# Fitting a nanobody to a cupin barrel

An arginine stands on a strand of the target, a Cupin 2 conserved barrel domain-containing protein from Rhodobacterales, where it meets both backbone and side chains of a nanobody's CDR3 loop. All structures and binding changes here come from a model's predictions, not from measurements.

Target: MSGPTEHAGLTVDLLAELSGDTMEATIGLAGYSLRMRAIEIAPGGQIAEHDHADRPGIVTVIDGSWIEGQPSGERSFDAASLGTFRETEETVHWVYNRTEAPAIALVCDITKVE

Starting nanobody: QVQLQESGGGLVQPGGSLRLSCAASGDLSDVALMGWYRQSPGKQRELVATINTRGGTKHVYSVKGRFTISRENAKNAWYLQMNSLKPEDTGVYYCHADFILDDQSWGQGTQVTVSS

Predicted starting complex, target first:
């Protein structure tokens, strides 16, 4: 199956960032930062299909419910169980909020810096 | 691709004010968070303030009450009003855009110098 081509209903906040200098000084990982963002999906909103070939991450739902879609199917993650999924080099996925309330996840990833 | 251009930097005395502007162009449809970073001499680039697509703002503790981020959607611009400037605020200020899929865009930087 495939996901949507456009994002809808998203609000993003940056909660914390470990700079490339910090990553280099601690573990020798120059040129990358570790970021934690909060992403809210409005009711009926979505994150478009994308991959994580160069951006590994971990996502934990902290309010409401996110439905992760992949070519193989869909899986629901909710805040009550601290629903958590990984984003690896093989991940191609999209996300829906099919509820009538906002849904929020923490997204912690490593991203390349300029 | 989004291009960001800062303006408004300069030399100012302690206690003075500056207003930085960031003009954005290109495809802004996936911009999720706008902000300002600064890099002081000999230090890491650090976050100063962010504003999200719903108008929510965050400021780091060292500038809270003195700096204010704002945006003007009709002009695809965001601003940093800097009041009560201190020598510690000296640095290169970068306008920043964060995209939903973790891409980022940076301006080229504008120098702010606070000295007697």
């Amino acid at each position: 199956m495939s996901g949507p081509t456009e994002h809808a209903g998203l609000t993003v906040d940056l909660l914390a960032e470990l700079s490339g200098d910090t990553m280099e000084a601690t573990i020798g990982l120059a040129g990358y930062s570790l970021r934690m963002r909060a992403i809210e999906i409005a009711p009926g909103g979505q994150i478009a299909e994308h991959d994580h070939a160069d951006r590994p991450g971990i996502v934990t739902v902290i309010d409401g419910s996110w439905i992760e879609g992949q070519p193989s199917g869909e899986r629901s993650f909710d805040a009550a169980s601290l629903g958590t999924f990984r984003e690896t080099e093989e991940t191609v996925h999209w996300v829906y909020n099919r509820t009538e309330a906002p849904a929020i996840a923490l997204v912690c990833d490593i991203t390349k810096v300029e | 691709q989004v291009q960001l251009q800062e303006s408004g930097g300069g030399l100012v005395q302690p206690g003075g004010s500056l207003r930085l502007s960031c003009a954005a162009s290109g495809d802004l449809s996936d911009v999720a968070l706008m902000g300002w970073y600064r890099q002081s001499p000999g230090k890491q680039r650090e976050l100063v303030a962010t504003i999200n697509t719903r108008g929510g703002t965050k400021h780091v503790y060292s500038v809270k009450g003195r700096f204010t981020i704002s945006r003007e959607n009709a002009k695809n611009a965001w601003y940093l009003q800097m009041n009560s400037l201190k020598p510690e605020d000296t640095g290169v200020y970068y306008c920043h855009a964060d995209f939903i899929l973790d891409d980022q865009s940076w301006g080229q930087g504008t120098q702010v110098t606070v000295s007697s």

That arginine is Arg37, with each chain numbered sequentially rather than by an antibody scheme. Each variant is made from, and compared with, the working design, the best so far.

## 1. R54T and F99L

In CDR2, binder Arg54 rests against target Thr11 and salt-bridges Glu40. In CDR3, Phe99's backbone hydrogen-bonds to target Arg37. Would R54T with F99L strengthen the predicted grip?

No, it weakens greatly. Thr54 only grazes Thr11, Leu99 makes no lasting contact, and binder Ile100 and Asp102 lose bonds to Arg37. Loosening both loops together probably explains the drop.

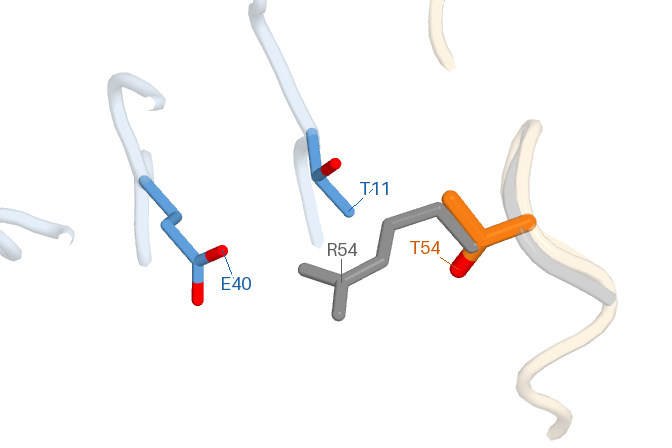
R54T beside target Thr11 and Glu40, with the old side chain gray, the new one orange and target residues blue. In every panel, a dashed line is a polar contact in that particular model; the text goes by what most predictions agree on, which may be fewer bonds.

## 2. D30S, L33Y and K58N

In CDR1, Asp30 touches target His7, and Leu33 target Asp13 and Leu14. CDR2's Lys58 also meets Asp13. Does the D30S, L33Y, K58N variant gain or lose affinity?

It loses predicted affinity. Ser30 lets go, Tyr33 lies against target Val12 and Leu14, and Asn58 bonds to Leu14's backbone. Two CDR3 backbone bonds to Arg37 disappear, perhaps outweighing the gains.

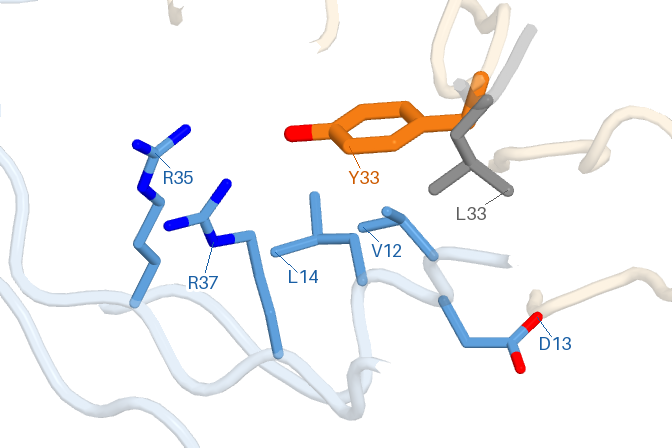
L33Y near target Val12, Asp13 and Leu14.

## 3. D102E and Q104L

CDR3's Asp102 salt-bridges target Arg37 and touches Arg55, close to Asp109. Binder Gln104 skims target Arg35, Thr111, Lys112 and Glu114. With D102E and Q104L, does the nanobody still hold on as well?

No, its predicted hold is far poorer. It cannot be placed reliably, so contacts offer no explanation.

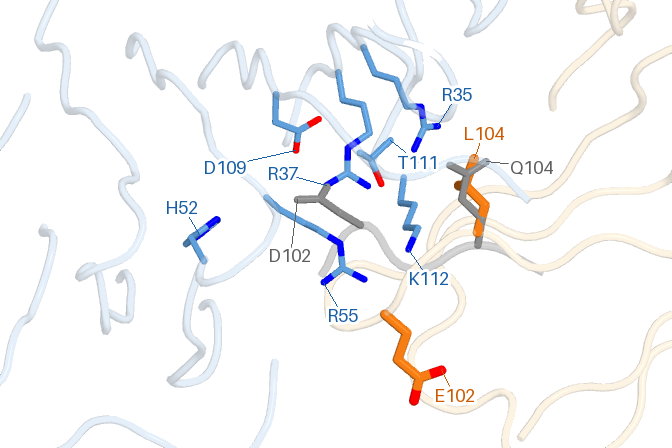
D102E and Q104L laid onto the earlier pose, near target Arg35, Arg37, Arg55 and Asp109.

## 4. T53H and S105R

CDR2's Thr53 brushes target Leu10 and Thr11, while CDR3's Ser105 has no stable partner. If T53H and S105R were made, would you expect a stronger or weaker binder?

Much weaker, by prediction. His53 bonds to Leu10's backbone and leans on Thr11, and Arg105 finds no partner. Binder Phe99 and Asp102 lose bonds to Arg37, a possible cause.

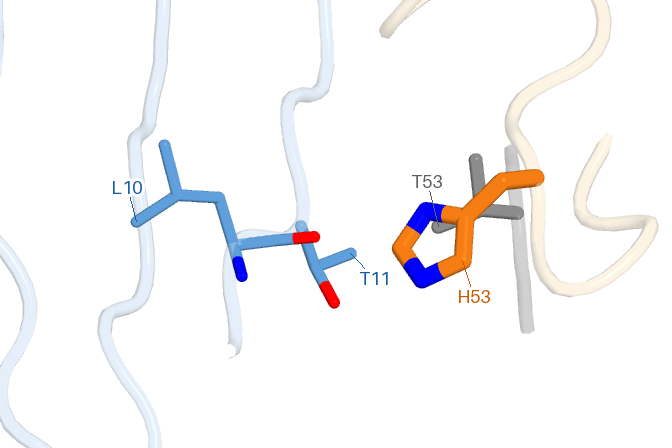
T53H beside target Leu10 and Thr11.

## 5. A32V and F99W

CDR1's Ala32 touches target Val12, and binder Phe99 has its backbone bond to Arg37. Would you estimate that A32V with F99W improves, impairs or maintains binding?

It is predicted to impair binding. Val32 keeps the Val12 contact, but Trp99 hardly reaches Arg37, and binder Asp102 loses its salt bridge. The added bulk may shift CDR3.

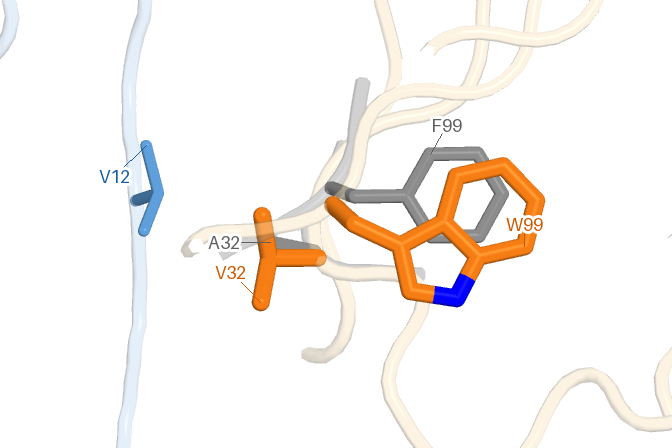
A32V and F99W with target Val12.

## 6. F99D, L101I and D102G

Binder Phe99 and Asp102 bond to target Arg37, with Asp102 near target Asp109. Binder Leu101 touches target His7 and His50 and bonds through its backbone to Arg55. Would F99D, L101I and D102G strengthen the grip?

Yes, predicted binding strengthens, and all three edits are carried forward. Ile101 keeps His50 and Arg55, while Asp99 and Gly102 make only glancing contacts. Relief from repulsion by Asp109 may help, though no edit is isolated.

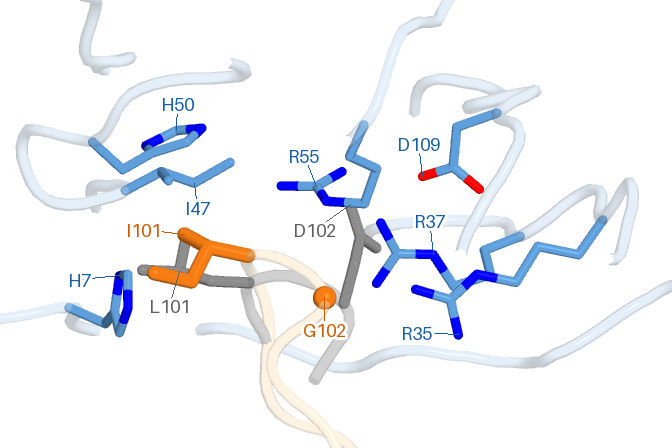
D102G and L101I near target Arg37, His50, Arg55 and Asp109.

## 7. K58R and Q104R

Binder Lys58 now grazes target Leu14 and Leu15, while binder Gln104 bonds to target Thr111 and Lys112's backbone. Does the K58R, Q104R variant gain or lose affinity?

It gains predicted affinity and becomes the working design. Arg58 salt-bridges target Asp13 and touches Leu15. Arg104 salt-bridges target Glu17 and bonds to Ser33, despite nearby Arg35. Both long, positive side chains plausibly suit these acidic partners.

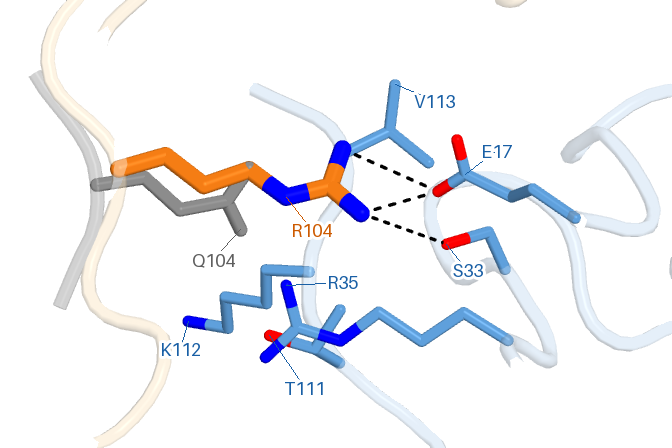
Q104R among target Glu17, Ser33, Arg35 and Thr111.

## 8. G56R and D98E

CDR2's Gly56 has no regular contact, and CDR3's Asp98 salt-bridges target Arg35. Does the G56R, D98E variant hold on as well as before?

Yes, and even better in the model, so both edits stay. Arg56 pairs with target Asp13, Glu98 keeps Arg35, and framework Arg45 gains a salt bridge to target Glu114. The extra charge pairing may contribute, but neither edit alone can be credited.

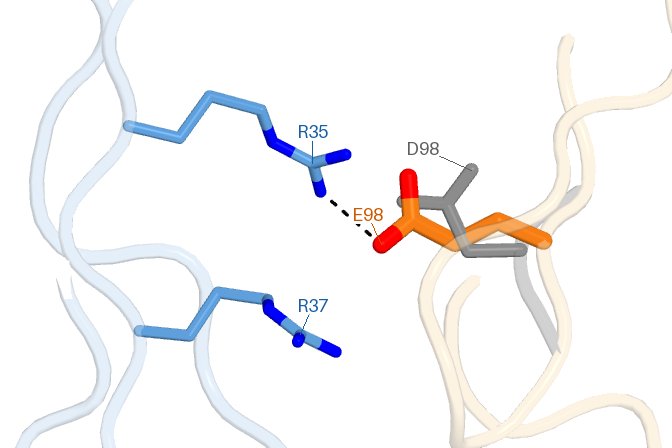
D98E beside target Arg35 and Arg37.

## 9. N52Y and I101V

CDR2's Asn52 hydrogen-bonds to target Asp13 and Val12's backbone. Binder Ile101 now touches both His7 and His50 of the target. Would you call the N52Y, I101V variant a stronger or weaker binder?

Far weaker, as modelled. Tyr52 still bonds to Asp13, but its backbone partner becomes target Leu14, and the shorter Val101 loses His7. Binder Leu33 and Leu47 leave Leu14, suggesting that the ring disturbs nearby packing.

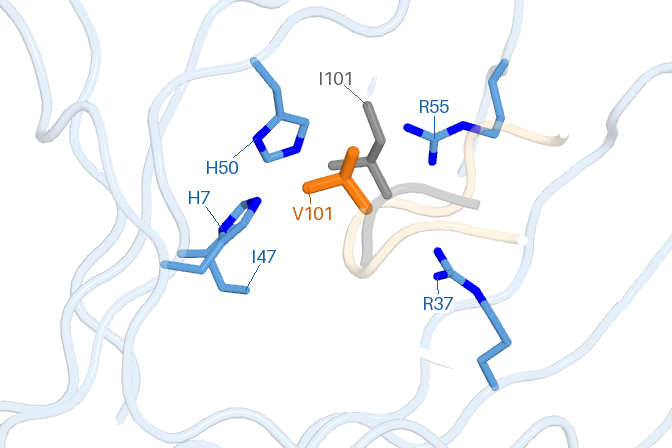
I101V near target His7, His50 and Arg55.

## 10. R54Y, I101L and G102E

Binder Arg54 bonds to target Thr11 and Glu40. In CDR3, Ile101 meets the two histidines, and Gly102 skims target Arg35 and Arg37. Are R54Y, I101L and G102E likely to improve, impair or maintain binding?

They roughly maintain predicted binding and are not kept. Tyr54 gives up both bonds and Leu101 loses His7, while Glu102 salt-bridges target Arg35, Arg37 and Arg55, close to Asp109. Gains and losses may cancel.

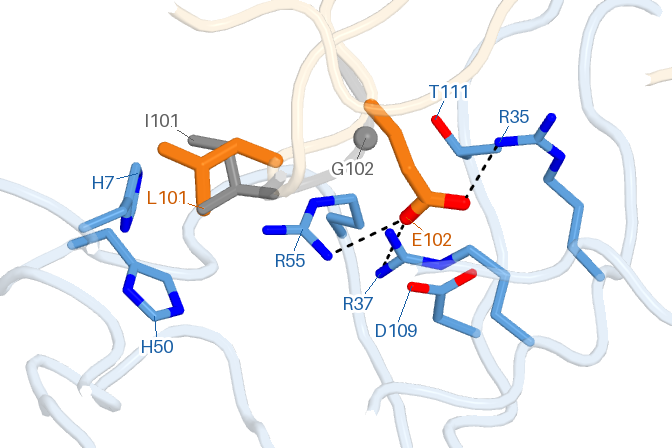
G102E and I101L near target Arg35, Arg37, His50 and Arg55.

## 11. N52I and I100A

Binder Asn52 bonds to target Val12 and Asp13, while binder Ile100 nestles against target His7, Leu10 and Val12. Would N52I with I100A tighten the grip?

No, the predicted grip weakens. Ile52 touches Asp13 without hydrogen bonding. Ala100 keeps His7 and its backbone bond to Arg37 but loses both hydrophobic partners. Either loss could be responsible.

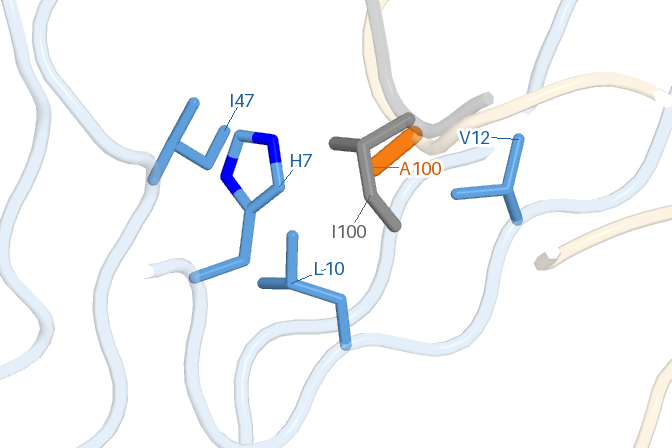
I100A near target His7, Leu10 and Val12.

## 12. N52P and I101M

Binder Asn52 supplies two hydrogen bonds, and Ile101 spans target His7 and His50. Is affinity gained or lost with N52P and I101M?

Predicted affinity falls sharply. Pro52 merely rests against target Val12 and Asp13, Met101 misses His7, and binder Arg54 leaves target Thr11. Proline cannot donate a hydrogen bond and may also reshape CDR2.

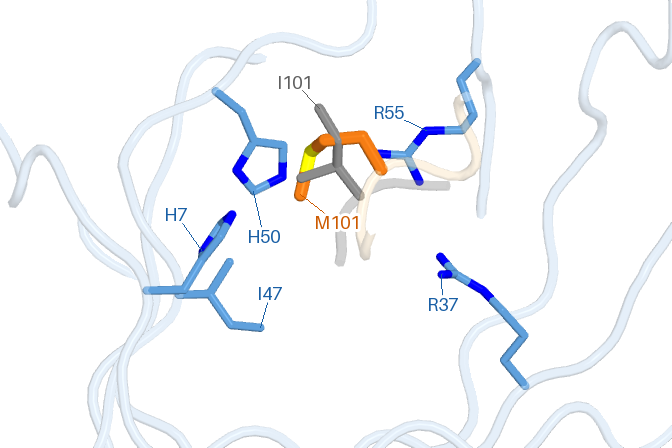
I101M near target His7, His50 and Arg55.

## 13. D30N and R56N

Binder Asp30 now only brushes target His7, and binder Arg56 salt-bridges target Asp13. Does the D30N, R56N variant still hold on as well?

Yes, about as well by prediction, and the working design stays. Both asparagines make faint contact, while binder Glu98 adds a salt bridge to Arg37. The Arg56 bridge therefore seems replaceable.

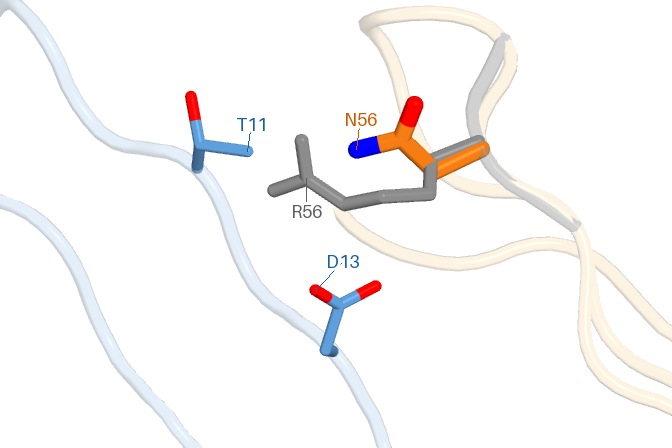
R56N beside target Thr11 and Asp13.

## 14. R56P and D99Q

Binder Arg56 pairs with target Asp13, and binder Asp99 grazes Arg37. If R56P and D99Q were made, would the binder be stronger or weaker?

Weaker, the model predicts. Pro56 has no lasting contact, Gln99 remains peripheral, and binder Asn52 loses its Asp13 bond. Since asparagine was tolerated at 56, distortion by proline or the lost charge at 99 seems likelier than the missing bridge alone.

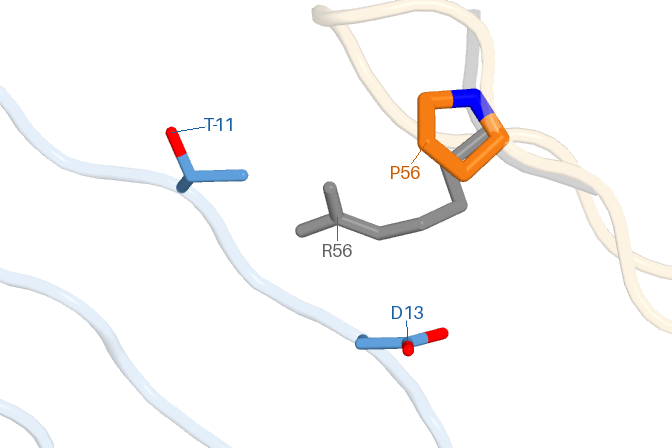
R56P beside target Thr11 and Asp13.

## 15. N52Y, I101E and R104W

Binder Asn52 bonds to target Val12 and Asp13. In CDR3, Ile101 meets the histidines, and Arg104 bonds to target Glu17, Ser33, Thr111 and Lys112. Would you estimate that N52Y, I101E and R104W improve, impair or maintain binding?

They severely impair predicted binding. No dependable pose emerges, so the loss cannot be traced to particular contacts.

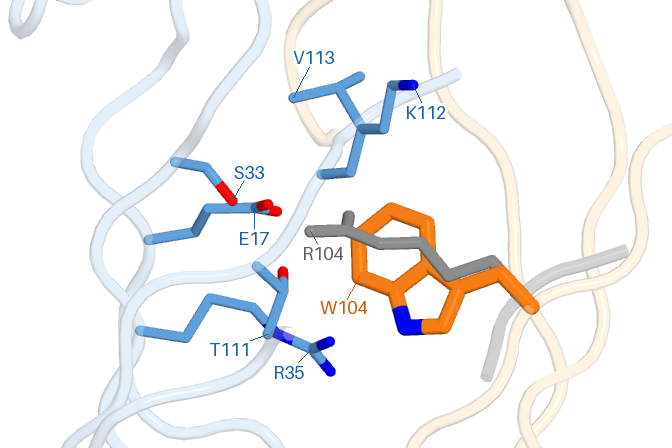
R104W laid onto the earlier pose, near target Glu17, Ser33, Arg35 and Thr111.

## 16. L33N and R104Q

Binder Leu33 lies against target Leu14, and binder Arg104's partners include target Glu17 and Ser33. Would L33N with R104Q strengthen the grip?

No, it weakens the computed grip. Asn33 trades Leu14 for a bond to target Val12's backbone. Gln104 keeps target Thr111 and Lys112 but loses Glu17 and Ser33. Lost hydrophobic packing and lost charge pairing may both matter.

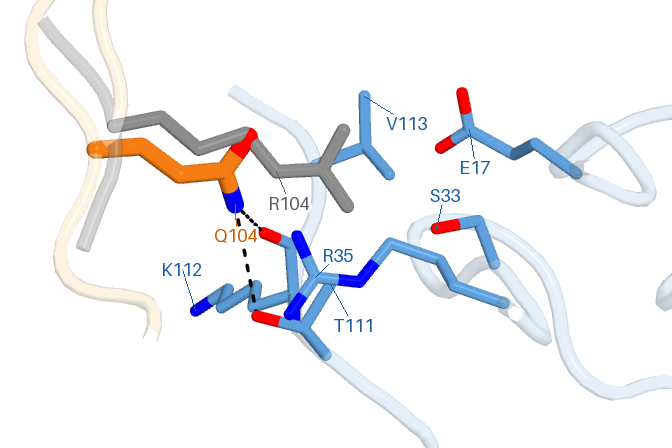
R104Q among target Glu17, Ser33, Thr111 and Lys112.

## What this target wants

The best design is variant 8, predicted to bind far better than the start. It carries G56R, K58R, D98E, F99D, L101I, D102G and Q104R.

Final nanobody: QVQLQESGGGLVQPGGSLRLSCAASGDLSDVALMGWYRQSPGKQRELVATINTRGRTRHVYSVKGRFTISRENAKNAWYLQMNSLKPEDTGVYYCHAEDIIGDRSWGQGTQVTVSS

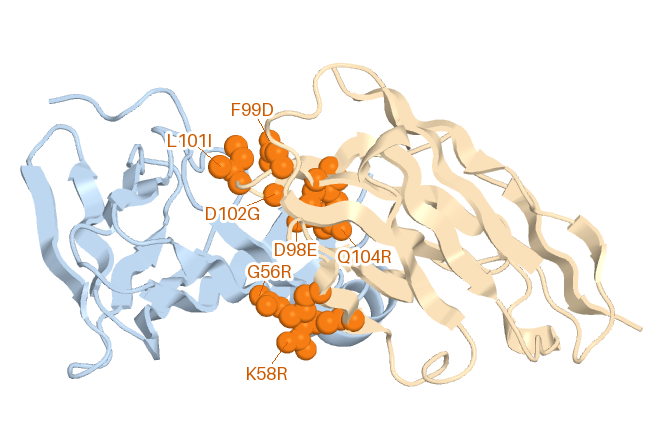
The final complex, with the target pale blue, the binder pale orange and side chains that differ from the start as orange spheres.

Because edits came in groups, single-position preferences are inferences. The predictions favor complementary charges: arginine at binder position 104 for target Glu17, an acid at 98 for target Arg35, and CDR2 arginines near target Asp13 and Glu40, though those at 54 and 56 appear replaceable when other contacts compensate. Position 102 does well as glycine, and glutamate's fit there seems to depend on context.

They also favor asparagine at 52 for hydrogen bonds to the target's Val12–Asp13 strand, and branched hydrophobic side chains nearby: binder Leu33 on target Leu14, binder Ile100 on target Leu10 and Val12, and binder Ile101 on target His7 and His50. CDR3's backbone bonds to target Arg37 and Arg55 look worth preserving.

The predictions disfavor variants that replace Asn52, put proline at 52 or 56, shrink Ile100, or place a hydrophobic residue at 104.